The target is the TfuA-like core domain-containing protein from Methanosarcinaceae.

Target sequence: MAAKSIIVFLGPSLDLKTARSLLPSADFRPPASRGDLEKAAAENPDIICLIDGVFFEQCSVGHREILSALNKGIFVAGASSMGALRASETESFGMVGIGNVFELYKNGVVESDDEVAVICDPVSNEAVSEALVNIRATLEKAASEIVLTPEESAALFKIAAEMYYPDRTYDFLIEEAKGTEAIDSQKLDSFEKWIADGNAADIKKEDAISVLKFIQSKINDE

Starting minibinder: MITATEDFRRDGVRMRLIVEFDDDHRVSSVEFSADSEELGEPFGNLFFGFIAKMAPSVRTLKDVERLIGRMYRFIRRLVGPEEILRLEVEAR

Predicted structure:
Amino acid sequence: MAAKSIIVFLGPSLDLKTARSLLPSADFRPPASRGDLEKAAAENPDIICLIDGVFFEQCSVGHREILSALNKGIFVAGASSMGALRASETESFGMVGIGNVFELYKNGVVESDDEVAVICDPVSNEAVSEALVNIRATLEKAASEIVLTPEESAALFKIAAEMYYPDRTYDFLIEEAKGTEAIDSQKLDSFEKWIADGNAADIKKEDAISVLKFIQSKINDE
Amino acid sequence: MITATEDFRRDGVRMRLIVEFDDDHRVSSVEFSADSEELGEPFGNLFFGFIAKMAPSVRTLKDVERLIGRMYRFIRRLVGPEEILRLEVEAR
């Protein structure tokens, strides 16, 4: 049987070592800019997976290039970041969305690309800010584990949502919250320790893992 | 007029970011330089984008101070505290 040709656009959502271990046959490429999915489609792969992309409106992957790939019979999947947003917008045309971020966009819980935006170190390509969608999940988890009350989590989320996206870090979020007196400082100290203990959610990473596992499973069944 | 100058290093490359604010406390110029053309362009694009997004909202002395603080924290996150060489704020 001929090997499947797979192209994956990936950036800060998942480290490349883990991604390669989950889907070793894929050609992993940097985050997609406008035209990149169209160029990939011209190579006639069996599968294109969009995870990370550039978010500026005139620079981001266009709906037209996704539809063109779908019309060529290419299986197009998306998750985590730009891929989740585009899948939510083009699912009815055949793009497959995988994961929690996709469901949030599909169901209208989130609408803005600001929810998945991060700023990256230009050398390492690692995120140096937290995506708002991950902060949302972290604060929901903190409430469910009774680290914060639901009211305290909602107050922190409001602060984070109003931050300029490169400033979104848990350290700065906690600093801003201390200035408001909306949340008791001992609760903020507990939340800070809970974060330092590794309890923050990363649903963009979970979704990237899920879509790569989905594709590996699809290849195995075909 | 207020001038904020930040000197820092990344991977052995010295860098300088200068932001000027006019008498109405609006951002009036942004200059960036690095001792490496290879690193200068991506870091320059990053810092210009960061400042450009905030610049329209800078109107008071408090806004100036907030922007300078955000610049410092952002640079510190990118390079680490040991690679911050100088922050100087001059008012005329």

Every structure and effect on binding below was computed rather than measured, so treat each as a prediction model's reasonable guess.

The first candidate changed Leu78 to Lys in the binder's second helix, where the leucine rested against the target's Asp121 and Val128. As a result, predicted affinity decreased, and the starting design remained the parent, meaning the best design so far. The variant could not be placed reliably on the target. Lysine might look like a partner for Asp121, but losing the nonpolar contact with Val128 probably mattered more.

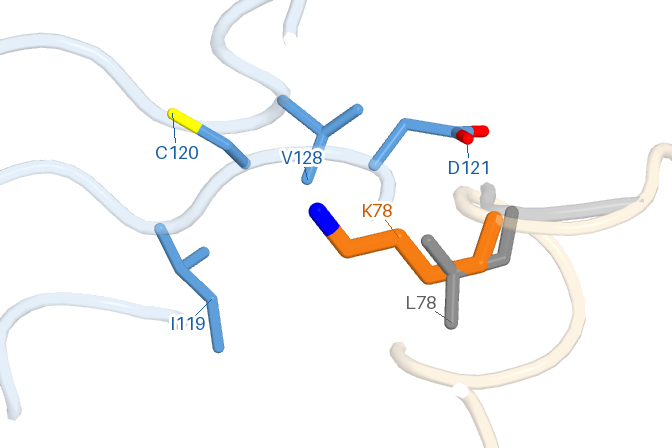
Leu78 to Lys laid onto the parent's pose, with the old side chain gray, the new one orange, and target Ile119, Cys120, Asp121 and Val128 blue. Each close-up shows one of several predicted models, with close polar atoms joined by dashes; only those that persist from model to model count as bonds in the text.

On the same helix, Arg70 to Ser replaced a residue that lay against target Asp167 and formed a salt bridge with it. Modelled binding strength was far higher than for the parent, and this candidate took its place. Serine hydrogen-bonded to Asp167, and contacts shifted elsewhere: binder Lys53 gained a salt bridge to target Asp113, binder Lys53 and Met54 met target Tyr165, and binder Phe50 and Lys53 left target Tyr164. The shorter side chain likely let the binder settle into a better fit.

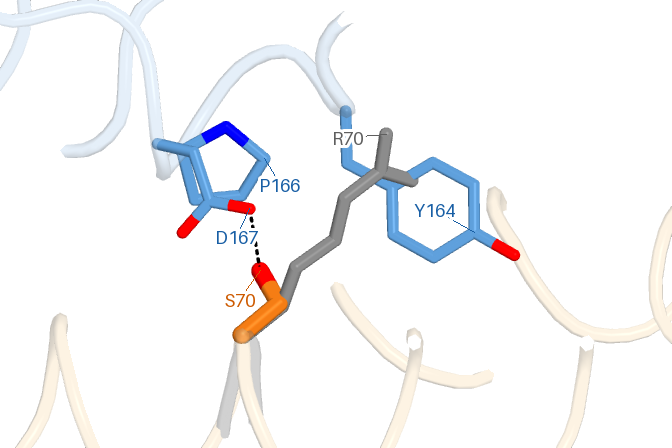
Arg70 to Ser, with the old binder laid onto the new pose beside target Tyr164, Pro166 and Asp167.

Arg10 to Ala, in the binder's first strand, removed a side chain that paired with target Asp121 and touched Val123. The mutation compromised predicted affinity and was dropped. Alanine made no lasting contact, and new packing of binder Ser70 on target Tyr164 and binder Leu78 on target Pro122 apparently could not make up for the salt bridge.

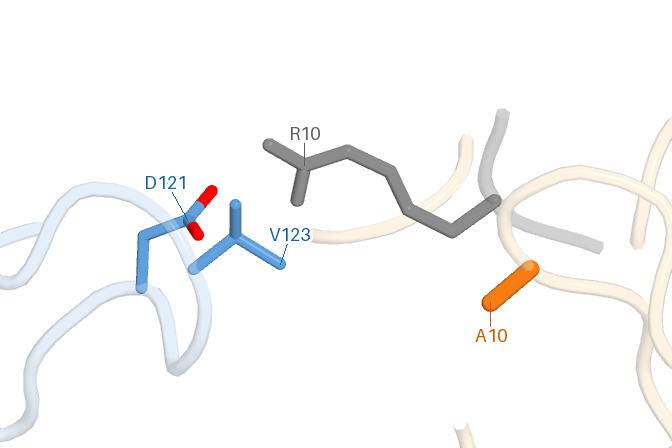
Arg10 to Ala, shown with target Asp121 and Val123.

Ser57 to Glu altered a first-helix position that only grazed target Tyr164. Computed affinity held, and the parent was kept. Glutamate also just brushed the tyrosine, suggesting that the added charge had little to interact with.

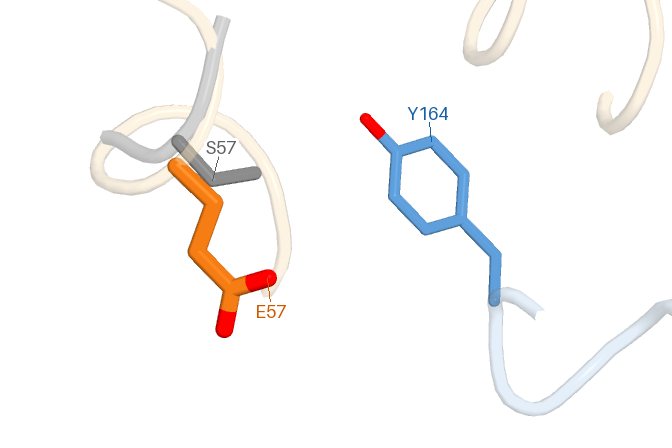
Ser57 to Glu beside target Tyr164.

Ser57 to Phe put an aromatic ring at that same spot on the fringe of target Tyr164. Predicted binding seemed level with the parent, so serine stayed. The ring found no stable contact, although binder Ser70 now touched the tyrosine. With both a charge and a ring tolerated, position 57 probably contributed little.

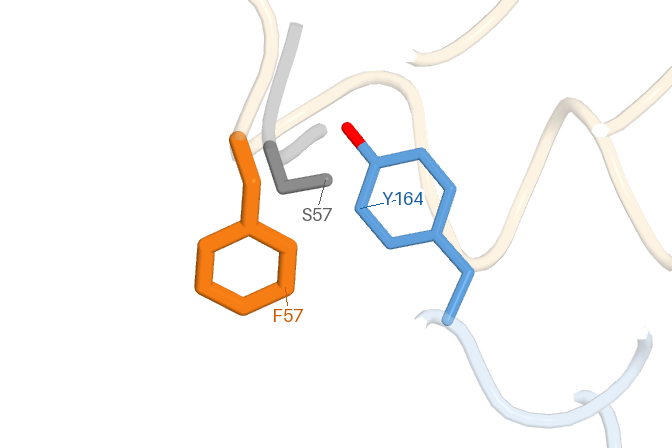
Ser57 to Phe beside target Tyr164.

Ser70 to Lys exchanged the serine hydrogen-bonded to target Asp167 for a long, positive side chain. The mutation severely compromised expected affinity and was discarded. No trustworthy pose emerged, but lysine and arginine both fared much worse than serine here, which suggests that limited room outweighed the attraction of opposite charges.

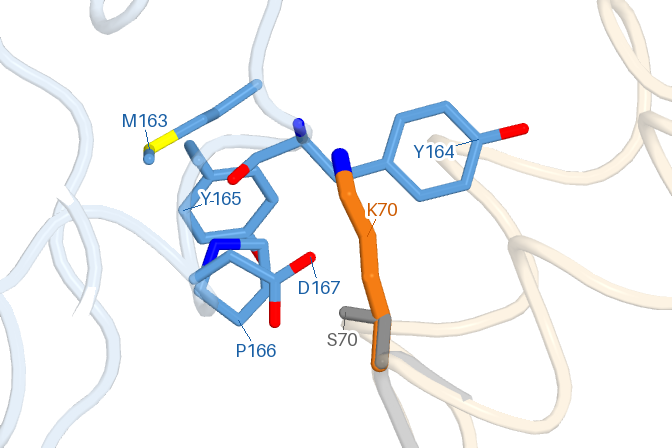
Ser70 to Lys laid onto the parent's pose, with the target stretch from Met163 to Asp167.

Arg77 to Phe replaced a second-helix residue that hydrogen-bonded to the target backbone at Val128 and Pro166 and leaned on Thr169. Predicted affinity fell as a result, and arginine was retained. Phenylalanine still reached Thr169, but its ring cannot donate hydrogen bonds to backbone carbonyls, which likely explains the drop. Binder Leu78 also lost touch with target Val128.

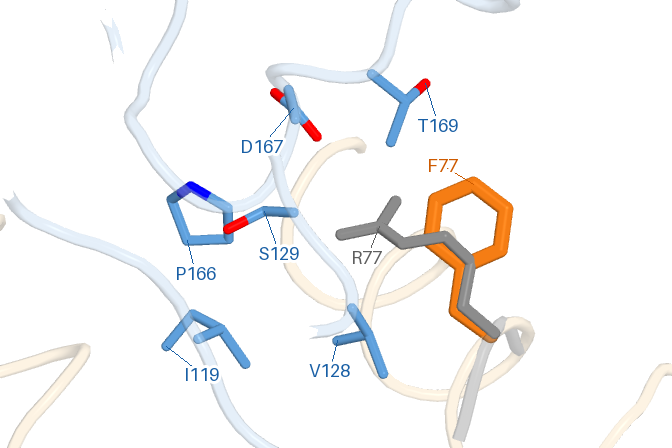
Arg77 to Phe among target residues including Val128, Pro166 and Thr169.

The next candidate changed Asp63 to Phe in the second helix, where the aspartate scarcely reached target Tyr164. Its modelled binding strength was far lower than the parent's, and it was set aside. Phenylalanine had no steady partner, yet the binder lost the Lys53 salt bridge to target Asp113, the Met54 contact with target Tyr165 and the Arg66 hydrogen bond to target Glu162. Binder Phe50 and Lys53 returned to target Tyr164. This looked like a partial reversal of the shift seen with Ser70, though the local contacts did not reveal its cause.

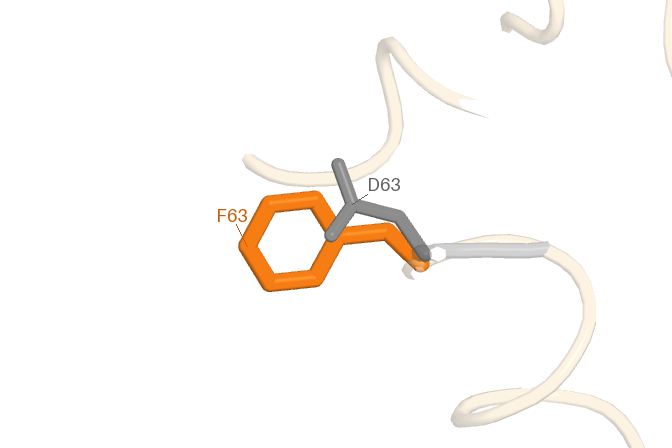
Asp63 to Phe, with the old binder laid onto the new pose and no target residue near enough to draw.

Arg66 to Lys swapped positive residues at a second-helix site that hydrogen-bonded to the backbone of target Glu162 and lay against Tyr164. The mutation spared predicted affinity but was not carried forward. Lysine reproduced both interactions, so a long side chain ending in a donor seemed sufficient.

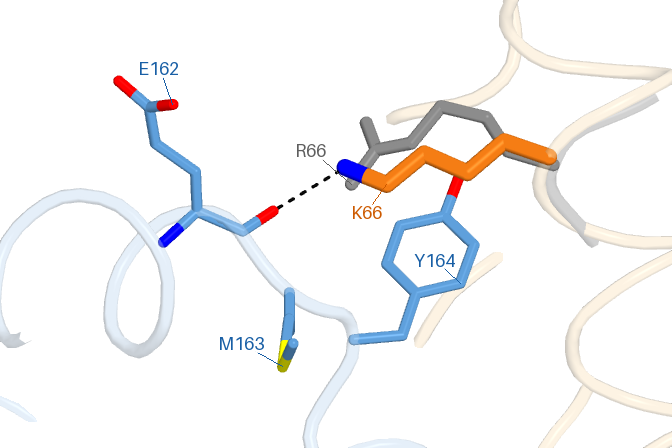
Arg66 to Lys with target Glu162, Met163 and Tyr164.

Leu78 to His revisited the binder leucine that sat against target Asp121 and Val128. With this mutation, computed affinity decreased sharply, and leucine stayed. Histidine touched Asp121 and hydrogen-bonded to it, but gave up Val128. Nearby, binder Phe74 lost target Pro166, while binder Arg77 lost its bond to that proline's backbone and its contact with target Thr169. A rigid, polar ring probably fitted badly enough to unsettle its neighbors.

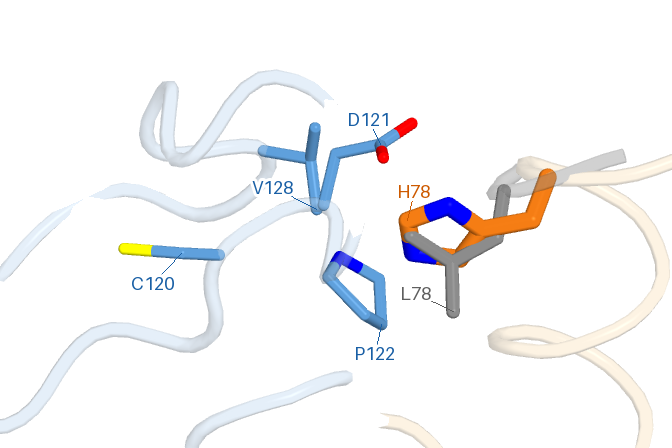
Leu78 to His with target Cys120, Asp121, Pro122 and Val128.

In the first helix, Pro42 to Lys replaced a residue in only glancing contact with target Pro122. Binding was predicted to be stronger than for the parent, and this candidate became the new parent, carrying both Ser70 and Lys42. Lysine packed against Pro122 without forming a salt bridge. The gain may have come from its longer hydrocarbon stem, from removing a proline from a helix, or from both.

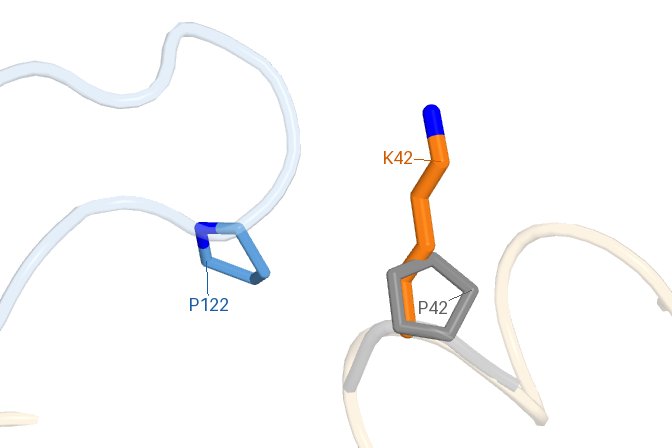
Pro42 to Lys beside target Pro122.

Phe50 to Leu trimmed a first-helix side chain that rested on target Pro166. The mutation left modelled affinity about where it was, and the parent was unchanged. Leucine contacted target Ile119 and Tyr165 as well as Pro166, and binder Phe43 picked up target Val123. Meanwhile, binder Lys42, Met54 and Leu67 lost target Pro122, Tyr165 and Tyr164, respectively. The gains and losses plausibly cancelled.

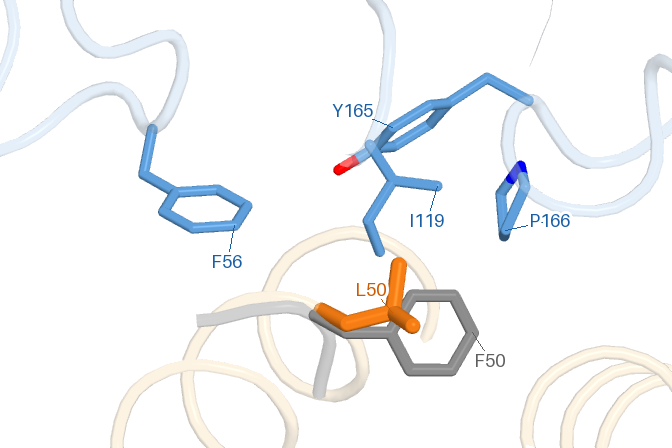
Phe50 to Leu with target Phe56, Ile119, Tyr165 and Pro166.

One turn along, Met54 to Leu changed the residue lying against target Tyr164 and Tyr165. Expected affinity held steady, and methionine was kept. Leucine touched both tyrosines, binder Phe50 gained target Ile119, and binder Phe74 traded target Pro166 for Val128. Either nonpolar side chain appeared able to cover this aromatic patch.

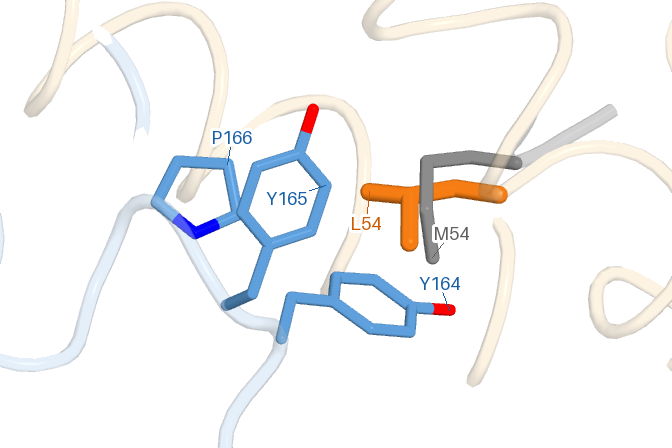
Met54 to Leu with target Tyr164, Tyr165 and Pro166.

Thr3 to Ile altered a first-strand residue with no consistent target contact. Computed binding strength seemed level with the parent, so the mutation was not adopted. Isoleucine did not engage the target either, and since both residues are beta-branched and suit strands, the fold was presumably undisturbed.

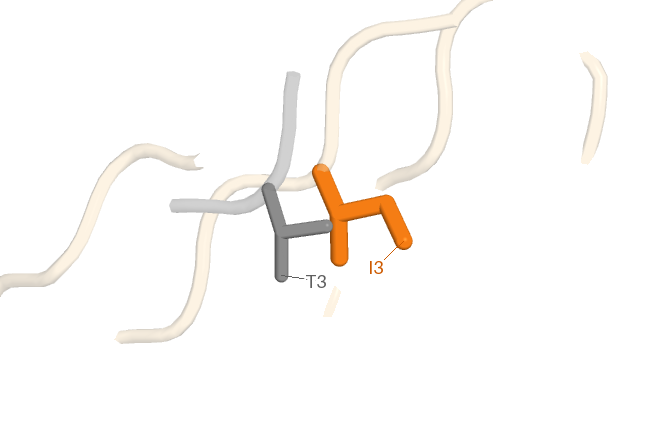
Thr3 to Ile, with no target residue close enough to show.

Back on the second helix, Phe74 to Leu replaced a ring that contacted target Ile119 and Pro166. The mutation boosted predicted affinity and joined Ser70 and Lys42 in the parent. Leucine kept Ile119 and let go of Pro166, while binder Phe43 gained target Val123. A smaller hydrophobic residue may have let the surrounding surface seat more comfortably, despite touching less of the target itself.

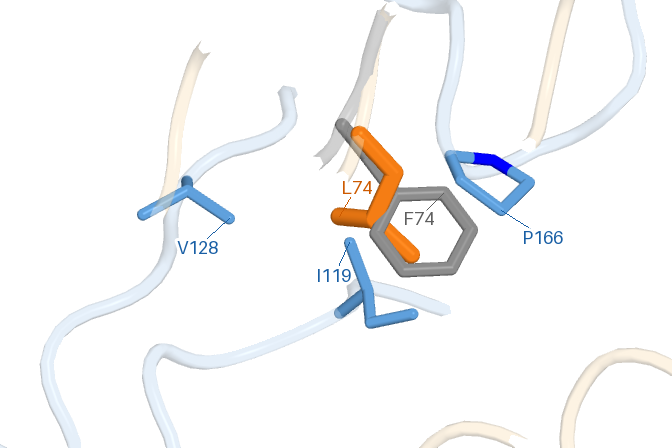
Phe74 to Leu with target Ile119, Val128 and Pro166.

Lys53 to His changed the first-helix lysine that formed a salt bridge with target Asp113 and lay along Phe56 and Tyr165. Modelled affinity held after the swap, and lysine remained. Histidine kept both aromatic contacts without the salt bridge, and binder Phe50 gained target Ile119. Either the charge pair was worth little or the new packing offset its loss.

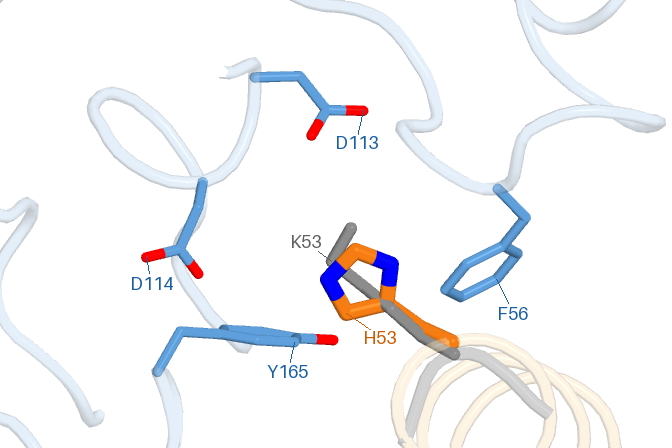
Lys53 to His with target Phe56, Asp113, Asp114 and Tyr165.

Leu78 to Ile moved the branch point of the binder side chain facing target Asp121 and Val128. Predicted binding strength was on a par with the parent, which was retained. Isoleucine stayed against Asp121 and touched target Pro122 in place of Val128. Taken with lysine and histidine, this suggested that aliphatic character mattered more here than exact shape.

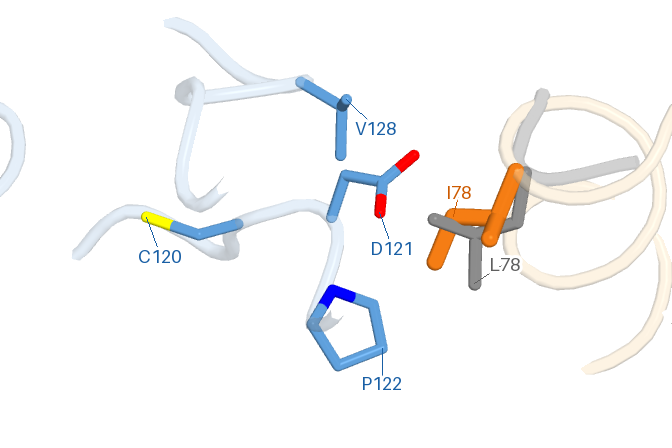
Leu78 to Ile with target Cys120, Asp121, Pro122 and Val128.

The top-ranked design in the series combined Pro42 to Lys, Arg70 to Ser and Phe74 to Leu. It was predicted to bind far better than the starting design, and its interface was modelled with confidence.

Best design: MITATEDFRRDGVRMRLIVEFDDDHRVSSVEFSADSEELGEKFGNLFFGFIAKMAPSVRTLKDVERLIGSMYRLIRRLVGPEEILRLEVEAR

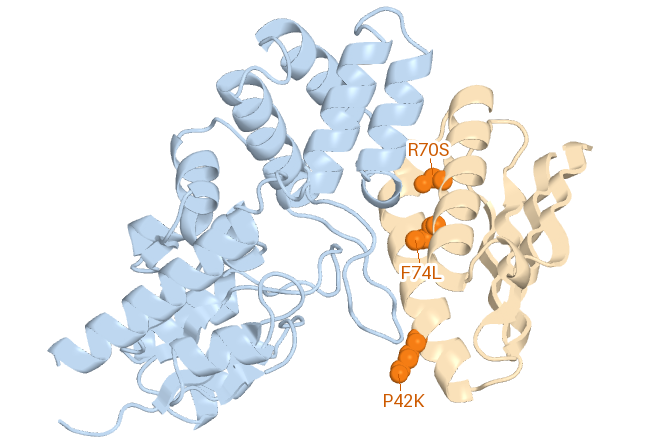
The whole final complex, with the target pale blue, the binder pale orange, and side chains that differ from the start as orange spheres.

Overall, the predictions favored two binder helices covering the target's Ile119 to Val128 and Glu162 to Phe172 stretches. The clearest preference was for a small polar residue at binder position 70, facing target Asp167. Arginine was favored at binder position 10, pairing with target Asp121, and at 77, bonding to the target backbone. Either arginine or lysine served at 66. Binder Arg73 also met target Asp167 and Phe172, but was never varied.

For packing, the predictions favored leucine over phenylalanine at binder position 74, leucine or isoleucine at 78, and lysine over proline at 42. Positions 50 and 54 accepted leucine, and 53 accepted histidine. Binder Phe43, Leu46 and Leu67 supplied further nonpolar contacts that went untested, while positions 3 and 57 were indifferent to the mutations tried.

The choices to avoid, by these predictions, were long positive side chains at binder position 70, lysine or histidine at 78, alanine at 10, and phenylalanine at 77 or 63. Binder Asp63 was best left alone even though it hardly touched the target.